Q: The target is outer membrane protein W from Moraxellaceae.

Target sequence: MKAVKLSAIAAAALLSTGAMANVVTDAGNAVVKGAKTAGTAVVDGVKNTGGAVVDGGKTLFKTAVNPAAVSLEVGSLGYGANVAWSVNPTTELQAGWAGGDVTDLFGVDDLKIGDYKYDVRESDFSNPYLGVQMRPASNWLTVGAGVIVPDWEIKATPVENRKTGEKTGLTAKDVEATIENGNDLAPYLTVGFRPNLNKNWGVFGEVGAAYMGKPDVTFTTNEANVSTATQSKIRADIRNEDLLRWFPIAKVGVTYRF

Starting minibinder: SKEAKKKLKKFFRKESKVMKKFFKKLKKILGKLRNGEDGKEELKKFLREYGKEPDDDEDDLLSLIEDLFIVIARQLVSFFVRFFEFLAKIFFNN

The two are predicted to dock like this:
């Protein structure tokens, strides 16, 4: 019973993927129409005598759960993986997840934003994503676009006034700023290098950006440690930080092709 | 719209814990592969935990890494299948 609903779930998921160029939108609509037509054919075949329809439904399910490739990745969005389905010889759909303690992964101990230098205690990233990657020259060059559903935070304490050089003397027990993603959906664009090395294995590198929006900032403190006016200034400076709003993507990885 | 947005956030926060746990274990296993035969045994244990039984003859590291990528693909497919089932609930259950 639950397996029978997978076709409807796939159609709903295609309808809810983000806005791409008109060509991608038109292809997405055609896939959704094809999925609806296949769903109707399965129902009609069961009524009529379902041997071939049952085999067609099994084939559709096997295609959905058998991707063409899987990649392991590490980068600015975290560590994780993606799976890819081949649309044509130069175009793949990708679905993936990257996350973890990204600041720890890359040894990021501090942030310098506005008037303060911050000590970074930890971060917590979760970035599921859906996208399309293509080889516009049918070679190692890739271009990718898609949508991330970001959920990241960074915890940091202001420890030095950058204008004066004075140490604040504050620790994470005294005050902690939690910096979080602004947008719930973040479009992204990448360019990359993905050579064809052999039939099963490959490597890749990608760079680009995701629009995460102005980050949210919250404080765990009292006014004796950091005044409300200072908190507001810190929030404004962090919200205007371009590298948190236009989040850079840089990743490398390994691909296994089935 | 706001109710659907809250349900989506709850879904992704729940699933992020599963993905973080899986990839944290994977990171540890990959770090242990520098330890030779002990690293291979930890990788075999990890594969069994996630439903990929290595053959008795399978001692080649490349074959174990291929099995690892199969496990990774299964985890991601399972995550996105659950996501699509969740979306169907939102769109087709009232």
């Amino acid at each position: 019973m639950k397996a029978v609903k997978l076709s409807a779930i796939a159609a709903a998921a295609l309808l809810s993927t983000g806005a791409m160029a008109n060509v991608v939108t038109d292809a997405g609509n055609a896939v959704v129409k094809g999925a609806k037509t296949a769903g109707t054919a399965v129902v009609d075949g069961v009524k009529n005598t379902g041997g071939a329809v049952v085999d067609g439904g099994k084939t559709l399910f096997k295609t959905a759960v058998n991707p063409a490739a899987v990649s392991l990745e590490v980068g600015s969005l975290g560590y994780g993986a993606n799976v890819a389905w081949s649309v044509n010889p130069t175009t793949e759909l990708q679905a993936g997840w990257a996350g973890g303690d990204v600041t720890d992964l890359f040894g990021v101990d501090d942030l310098k934003i506005g008037d303060y230098k911050y000590d970074v205690r930890e971060s917590d990233f979760s970035n599921p994503y859906l996208g399309v990657q293509m080889r516009p020259a049918s070679n190692w060059l890739t271009v990718g676009a898609g949508v991330i559903v970001p959920d990241w935070e960074i915890k940091a304490t202001p420890v030095e006034n950058r204008k004066t050089g004075e140490k604040t003397g504050l620790t994470a027990k005294d005050v902690e700023a939690t910096i979080e993603n602004g947008n719930d959906l973040a479009p992204y664009l990448t360019v990359g290098f993905r050579p064809n090395l052999n039939k099963n294995w490959g490597v890749f590198g990608e760079v680009g950006a995701a629009y995460m929006g102005k980050p949210d900032v919250t404080f765990t403190t009292n006014e004796a440690n950091v005044s409300t006016a200072t908190q507001s200034k810190i929030r404004a400076d962090i919200r205007n930080e371009d590298l948190l709003r236009w989040f850079p993507i840089a990743k490398v990885g390994v691909t296994y092709r089935f | 719209s706001k109710e659907a947005k809250k349900k989506l956030k709850k879904f992704f926060r729940k699933e992020s814990k599963v993905m973080k746990k899986f990839f944290k274990k994977l990171k540890k296993i990959l770090g242990k592969l520098r330890n030779g035969e002990d690293g291979k045994e930890e990788l075999k244990k990890f594969l069994r935990e996630y439903g990929k039984e290595p053959d008795d003859d399978e001692d080649d590291l490349l074959s174990l890494i291929e099995d690892l990528f199969i496990v990774i693909a299964r985890q991601l497919v399972s995550f996105f299948v659950r996501f699509f089932e969740f979306l169907a609930k939102i769109f087709f259950n009232n």

A: All structures and outcomes here come from computer prediction, and real binding may differ.

Q: What happens with K20→F and F92→M in the binder?

A: The modelled interaction gets weaker, so the starting design remains the incumbent. In helix 1, K20 lies against the target's W97 and forms a salt bridge with its D124. Phenylalanine keeps W97 and reaches G100 but cannot pair with a carboxylate. The binder moves, gaining a hydrogen bond from S16 to the target's S126 but losing K9's salt bridge to the target's D184. Position 92 has no lasting contact either way, so the lost charge pairs are the likelier cause.

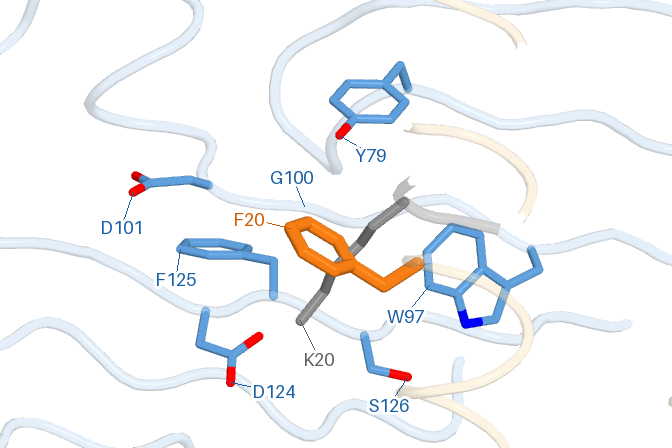
K20→F near the target's W97, G100 and D124, with the old side chain gray, the new one orange and target residues blue. Dashes in these pictures mark polar contacts in a single prediction; the text counts only contacts that most of the models share.

Q: And F23→L with L76→M?

A: Predicted affinity is lower, and neither swap is kept. F23, in helix 1, covers the target's strand residues Y79, G80, A81 and W97; the smaller leucine loses A81. In helix 3, methionine retains L76's contacts with the target's A81, N82 and V83 and adds G96. As the binder resettles, its L26 meets the target's L72 and its F79 leaves the target's P128. Losing the broad ring at 23 may be the cost, though the swaps cannot be separated.

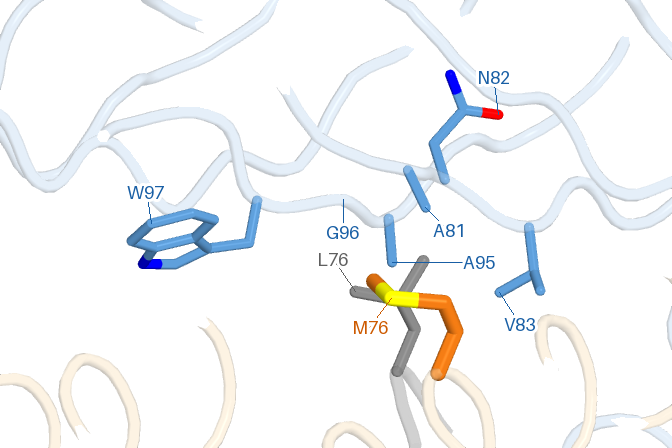
L76→M beside the target's A81, N82, V83 and G96.

Q: How does F23→Y with F91→M fare?

A: This variant is much less likely to bind, by the model, and is dropped. It cannot be placed reliably, so its contacts are unknown. F91 has no regular partner on the target, which points suspicion at 23, where tyrosine's hydroxyl might be buried without a hydrogen bond.

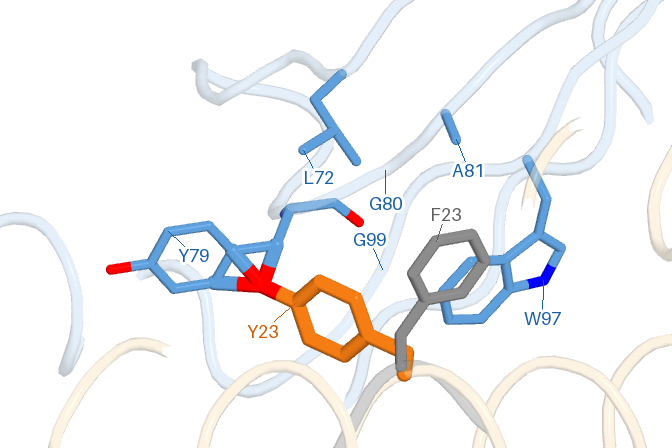
F23→Y with the target's Y79, G80, A81 and W97.

Q: What about S16→Q and V77→L?

A: The pair is predicted to impair binding severely and is discarded. S16, in helix 1, only grazes the target's W97 and S126, whereas glutamine hydrogen-bonds to S126 and D151. In helix 3, V77 rests against the target's V65 and P67; leucine trades V65 for W85. The binder shifts, and its E66 loses the target's W201. The new hydrogen bonds apparently fail to offset a disturbed fit along helix 3.

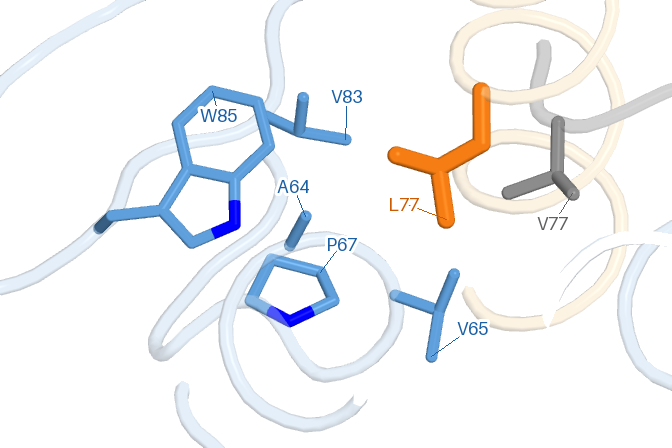
V77→L among the target's V65, P67 and W85.

Q: What do M19→N and F84→M do?

A: They are predicted to stabilize the complex, and this variant becomes the incumbent. Asparagine touches the target's W97, as M19 does. In helix 3, F84 has no persistent contact, while flexible methionine brushes the target's V42 and A64. A change in placement also lets the binder's S16 hydrogen-bond to the target's S126. These modest differences may contribute, but neither swap can take the credit alone.

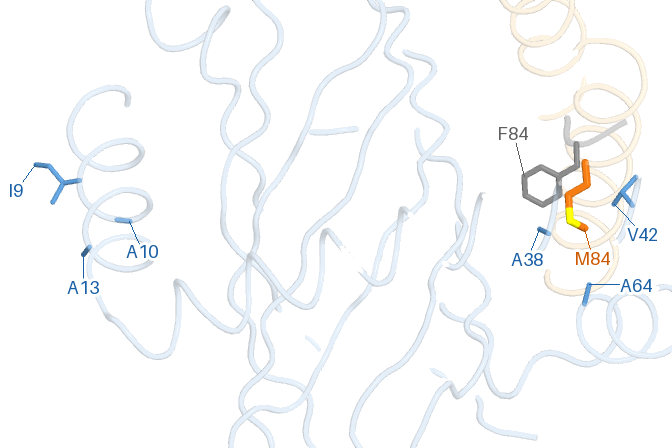
F84→M near the target's V42 and A64.

Q: From there, what about I72→N and F92→Y?

A: Predicted affinity falls sharply, so the incumbent stays. The binder's I72, in helix 3, sits against the target's V70; asparagine meets the target's L72 and A81 instead, putting an amide on a greasy surface. Y92 only skims the target's N48 and T49. With the binder displaced, V77 loses the target's V65, and F80 exchanges the target's G96 for W85. The polar group at 72 is a plausible culprit.

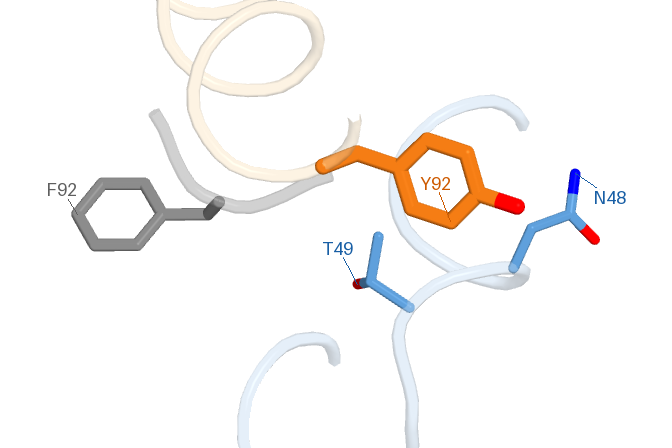
F92→Y beside the target's N48 and T49, with the old binder overlaid on the new pose.

Q: How about F69→L with A73→G?

A: The model makes binding far less likely and finds no dependable arrangement, so both are set aside. In the incumbent, F69 of helix 3 spans the target's V70, S71, L72, W201, V254 and Y256, while A73 touches its V70 and F258. Both swaps remove nonpolar surface, and glycine may also loosen the helix.

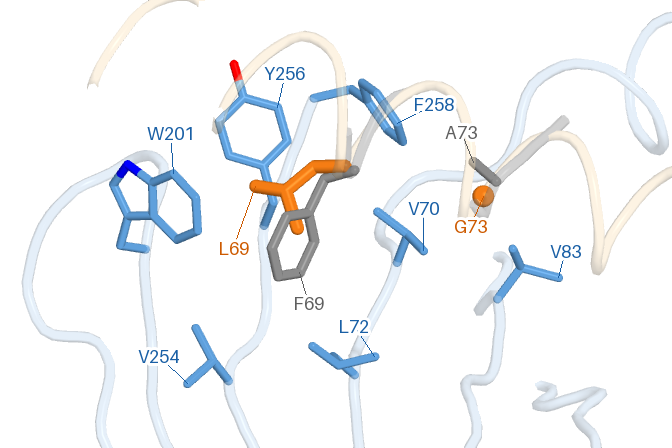
F69→L and A73→G near the target's V70, W201, Y256 and F258, with the variant overlaid on the earlier design's pose.

Q: What comes of V77→F and V81→L?

A: The modelled interaction gets much weaker, with no trustworthy placement, and the incumbent holds. V77 fits against the target's V65 and P67, and V81, a turn further along, lightly touches its F61 and V65. Both variants that enlarge 77 fare badly, suggesting limited room, although each carries another swap.

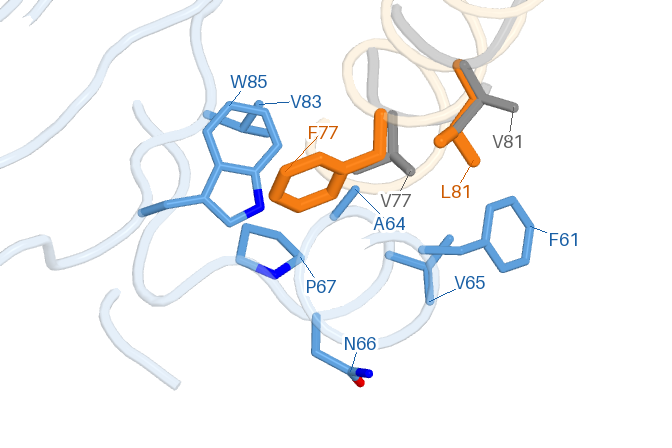
V77→F and V81→L by the target's F61, V65 and P67, with the variant superimposed on the earlier design's pose.

Q: And L62→Q with L76→F?

A: These are predicted to destabilize the complex greatly and are not carried forward. The binding geometry becomes uncertain. L62, in helix 3, normally leans on the target's W201, a nonpolar contact that glutamine would suit less well. At 76, a rigid ring may crowd the target's A81, N82 and V83.

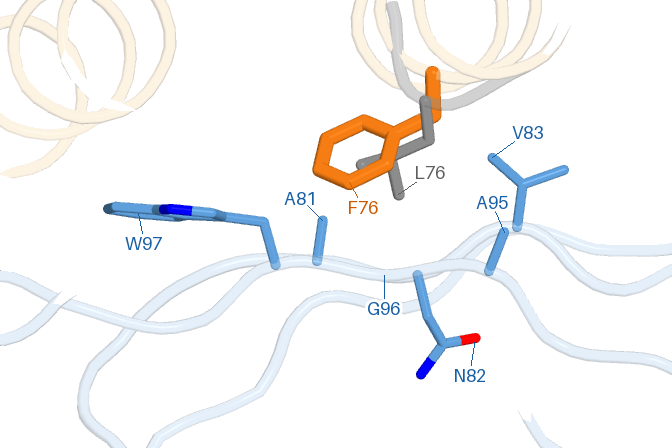
L76→F with the target's A81, N82 and V83.

Q: What is the result of F23→Q and E66→L?

A: Predicted affinity is far lower, and the incumbent is unchanged. No convincing complex emerges. Glutamine puts a polar, flexible chain where F23 covers the target's G80 and neighboring aromatics. E66, in helix 3, contacts the target's Y256; leucine could plausibly do so too, leaving its part unclear.

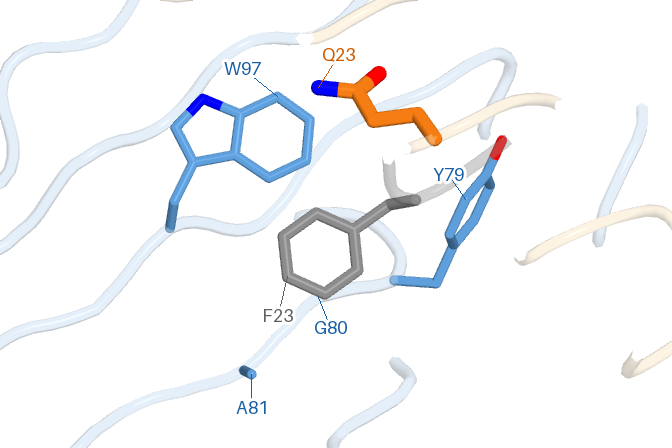
F23→Q near the target's Y79, G80, A81 and W97, with the variant overlaid on the earlier design's pose.

Q: What about L26→F and F69→W?

A: Binding is predicted to suffer heavily, so this variant is dropped. The model cannot settle on a position for it. L26, in helix 1, just reaches the target's L72, which F69 also touches. Enlarging both could overfill that area, or tryptophan may fit poorly beside the target's W201 and Y256.

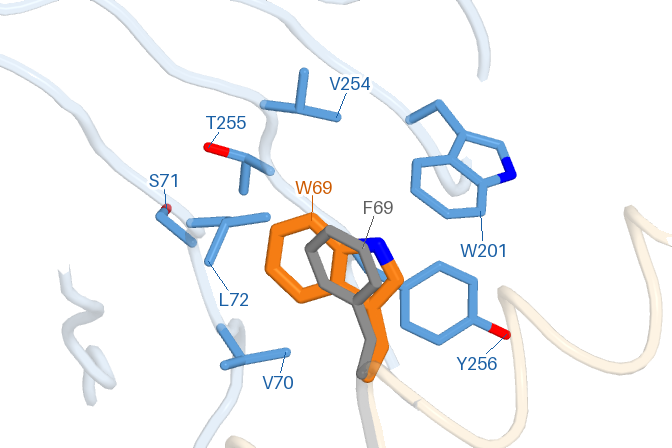
F69→W among the target's V70, L72, W201 and Y256, with the variant superimposed on the earlier design's pose.

Q: How do S16→M and F23→S turn out?

A: By the model, the variant is much less likely to bind, and it is discarded. Its placement is unresolved, but methionine cannot reproduce S16's hydroxyl bond to the target's S126, and serine is too small to cover F23's patch. Either loss could matter.

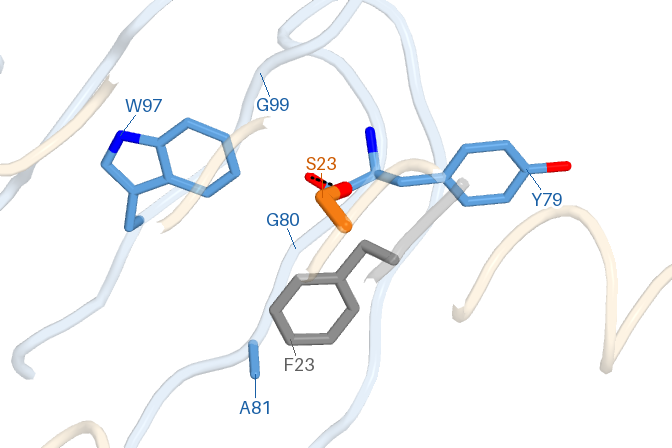
F23→S beside the target's Y79, G80, A81 and W97.

Q: And N19→R with F23→W?

A: The predicted complex is strongly destabilized, and the incumbent stands. There is no reliable structure to inspect. N19 and F23 both touch the target's W97, so two bulkier residues might crowd it. Across the variants, phenylalanine appears to suit 23 in both shape and polarity, though it is never replaced alone.

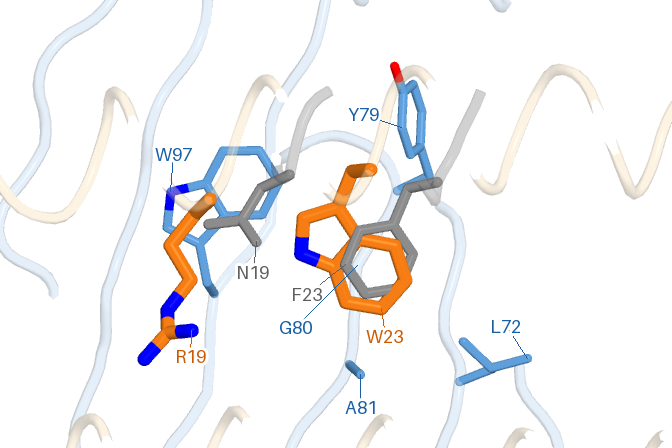
F23→W and N19→R near the target's Y79, A81 and W97.

Q: What happens with K27→A and F69→M?

A: The modelled interaction weakens, and neither swap is adopted. In helix 1, alanine still touches the target's Y79, as K27 does. The binder moves, and M69 keeps the target's V70, L72, W201 and Y256 but loses S71 and V254. Methionine seems to cover this site less fully than phenylalanine, although shortening 27 may also contribute.

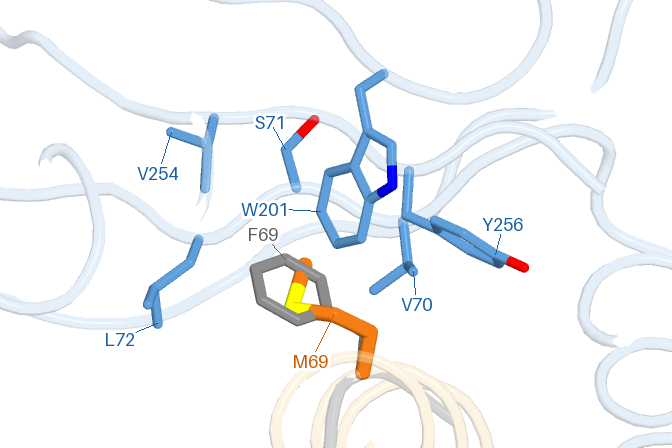
F69→M with the target's V70, L72, W201, V254 and Y256, with the old binder overlaid on the new pose.

Q: What about E58→L with L76→M?

A: Predicted affinity is higher, making this the new incumbent. Position 58, in a binder loop, makes no sustained contact before or after. M76 keeps the target's A81 and V83, gives up N82 and reaches G96 and W97. After repositioning, the binder's F80 gains the target's A64 and W85 while losing G96, and F69 loses the target's S71. Methionine's reach may help, but it also appears in the weaker variant with F23→L, so any benefit seems to depend on context. An indirect effect of E58→L remains possible.

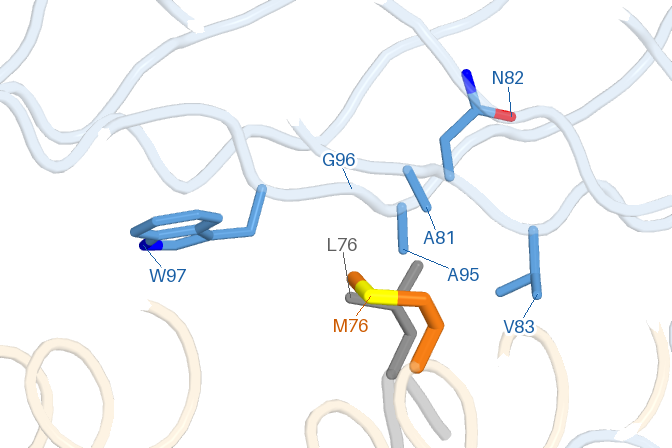
L76→M among the target's A81, V83, G96 and W97.

Q: Which design is best overall?

A: This incumbent, which carries M19→N, E58→L, L76→M and F84→M. It is far more likely to bind than the starting design, by the model, and its interface is predicted with confidence.

Final sequence: SKEAKKKLKKFFRKESKVNKKFFKKLKKILGKLRNGEDGKEELKKFLREYGKEPDDDLDDLLSLIEDLFIVIARQMVSFFVRFMEFLAKIFFNN

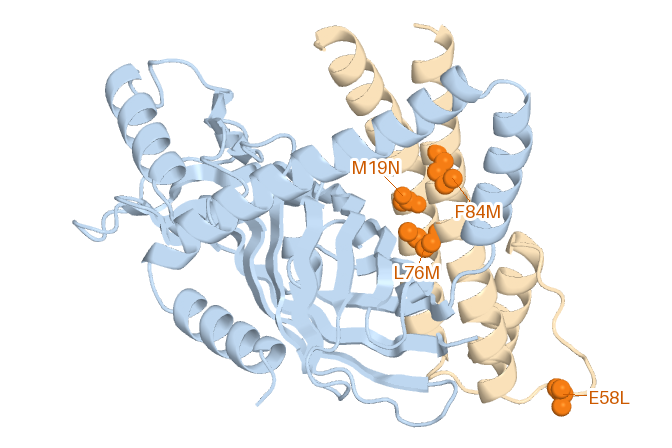
The whole final complex, with the target pale blue, the binder pale orange and side chains that differ from the start as orange spheres.

Q: What does this target want from a binder?

A: The predictions favor two helices covering a largely nonpolar face of the target's strands. Phenylalanine is preferred at binder position 23, over the target's Y79, G80, A81 and W97, and at 69, among its V70, L72, W201, V254 and Y256. Helix 3 extends this surface with nonpolar L62, I72 and F80, compact A73 and V77, and flexible M76 and M84, the last touching the target's L60.

In helix 1, the favored design has lysines at 5 and 9 for the target's D184, lysine at 20 for its D124, serine at 16 for its S126, and asparagine at 19 against its W97.

Since the swaps come in pairs, individual preferences remain inferences. The predictions argue against replacing either central phenylalanine, enlarging 77, making 62 or 72 polar, or giving up the salt bridges.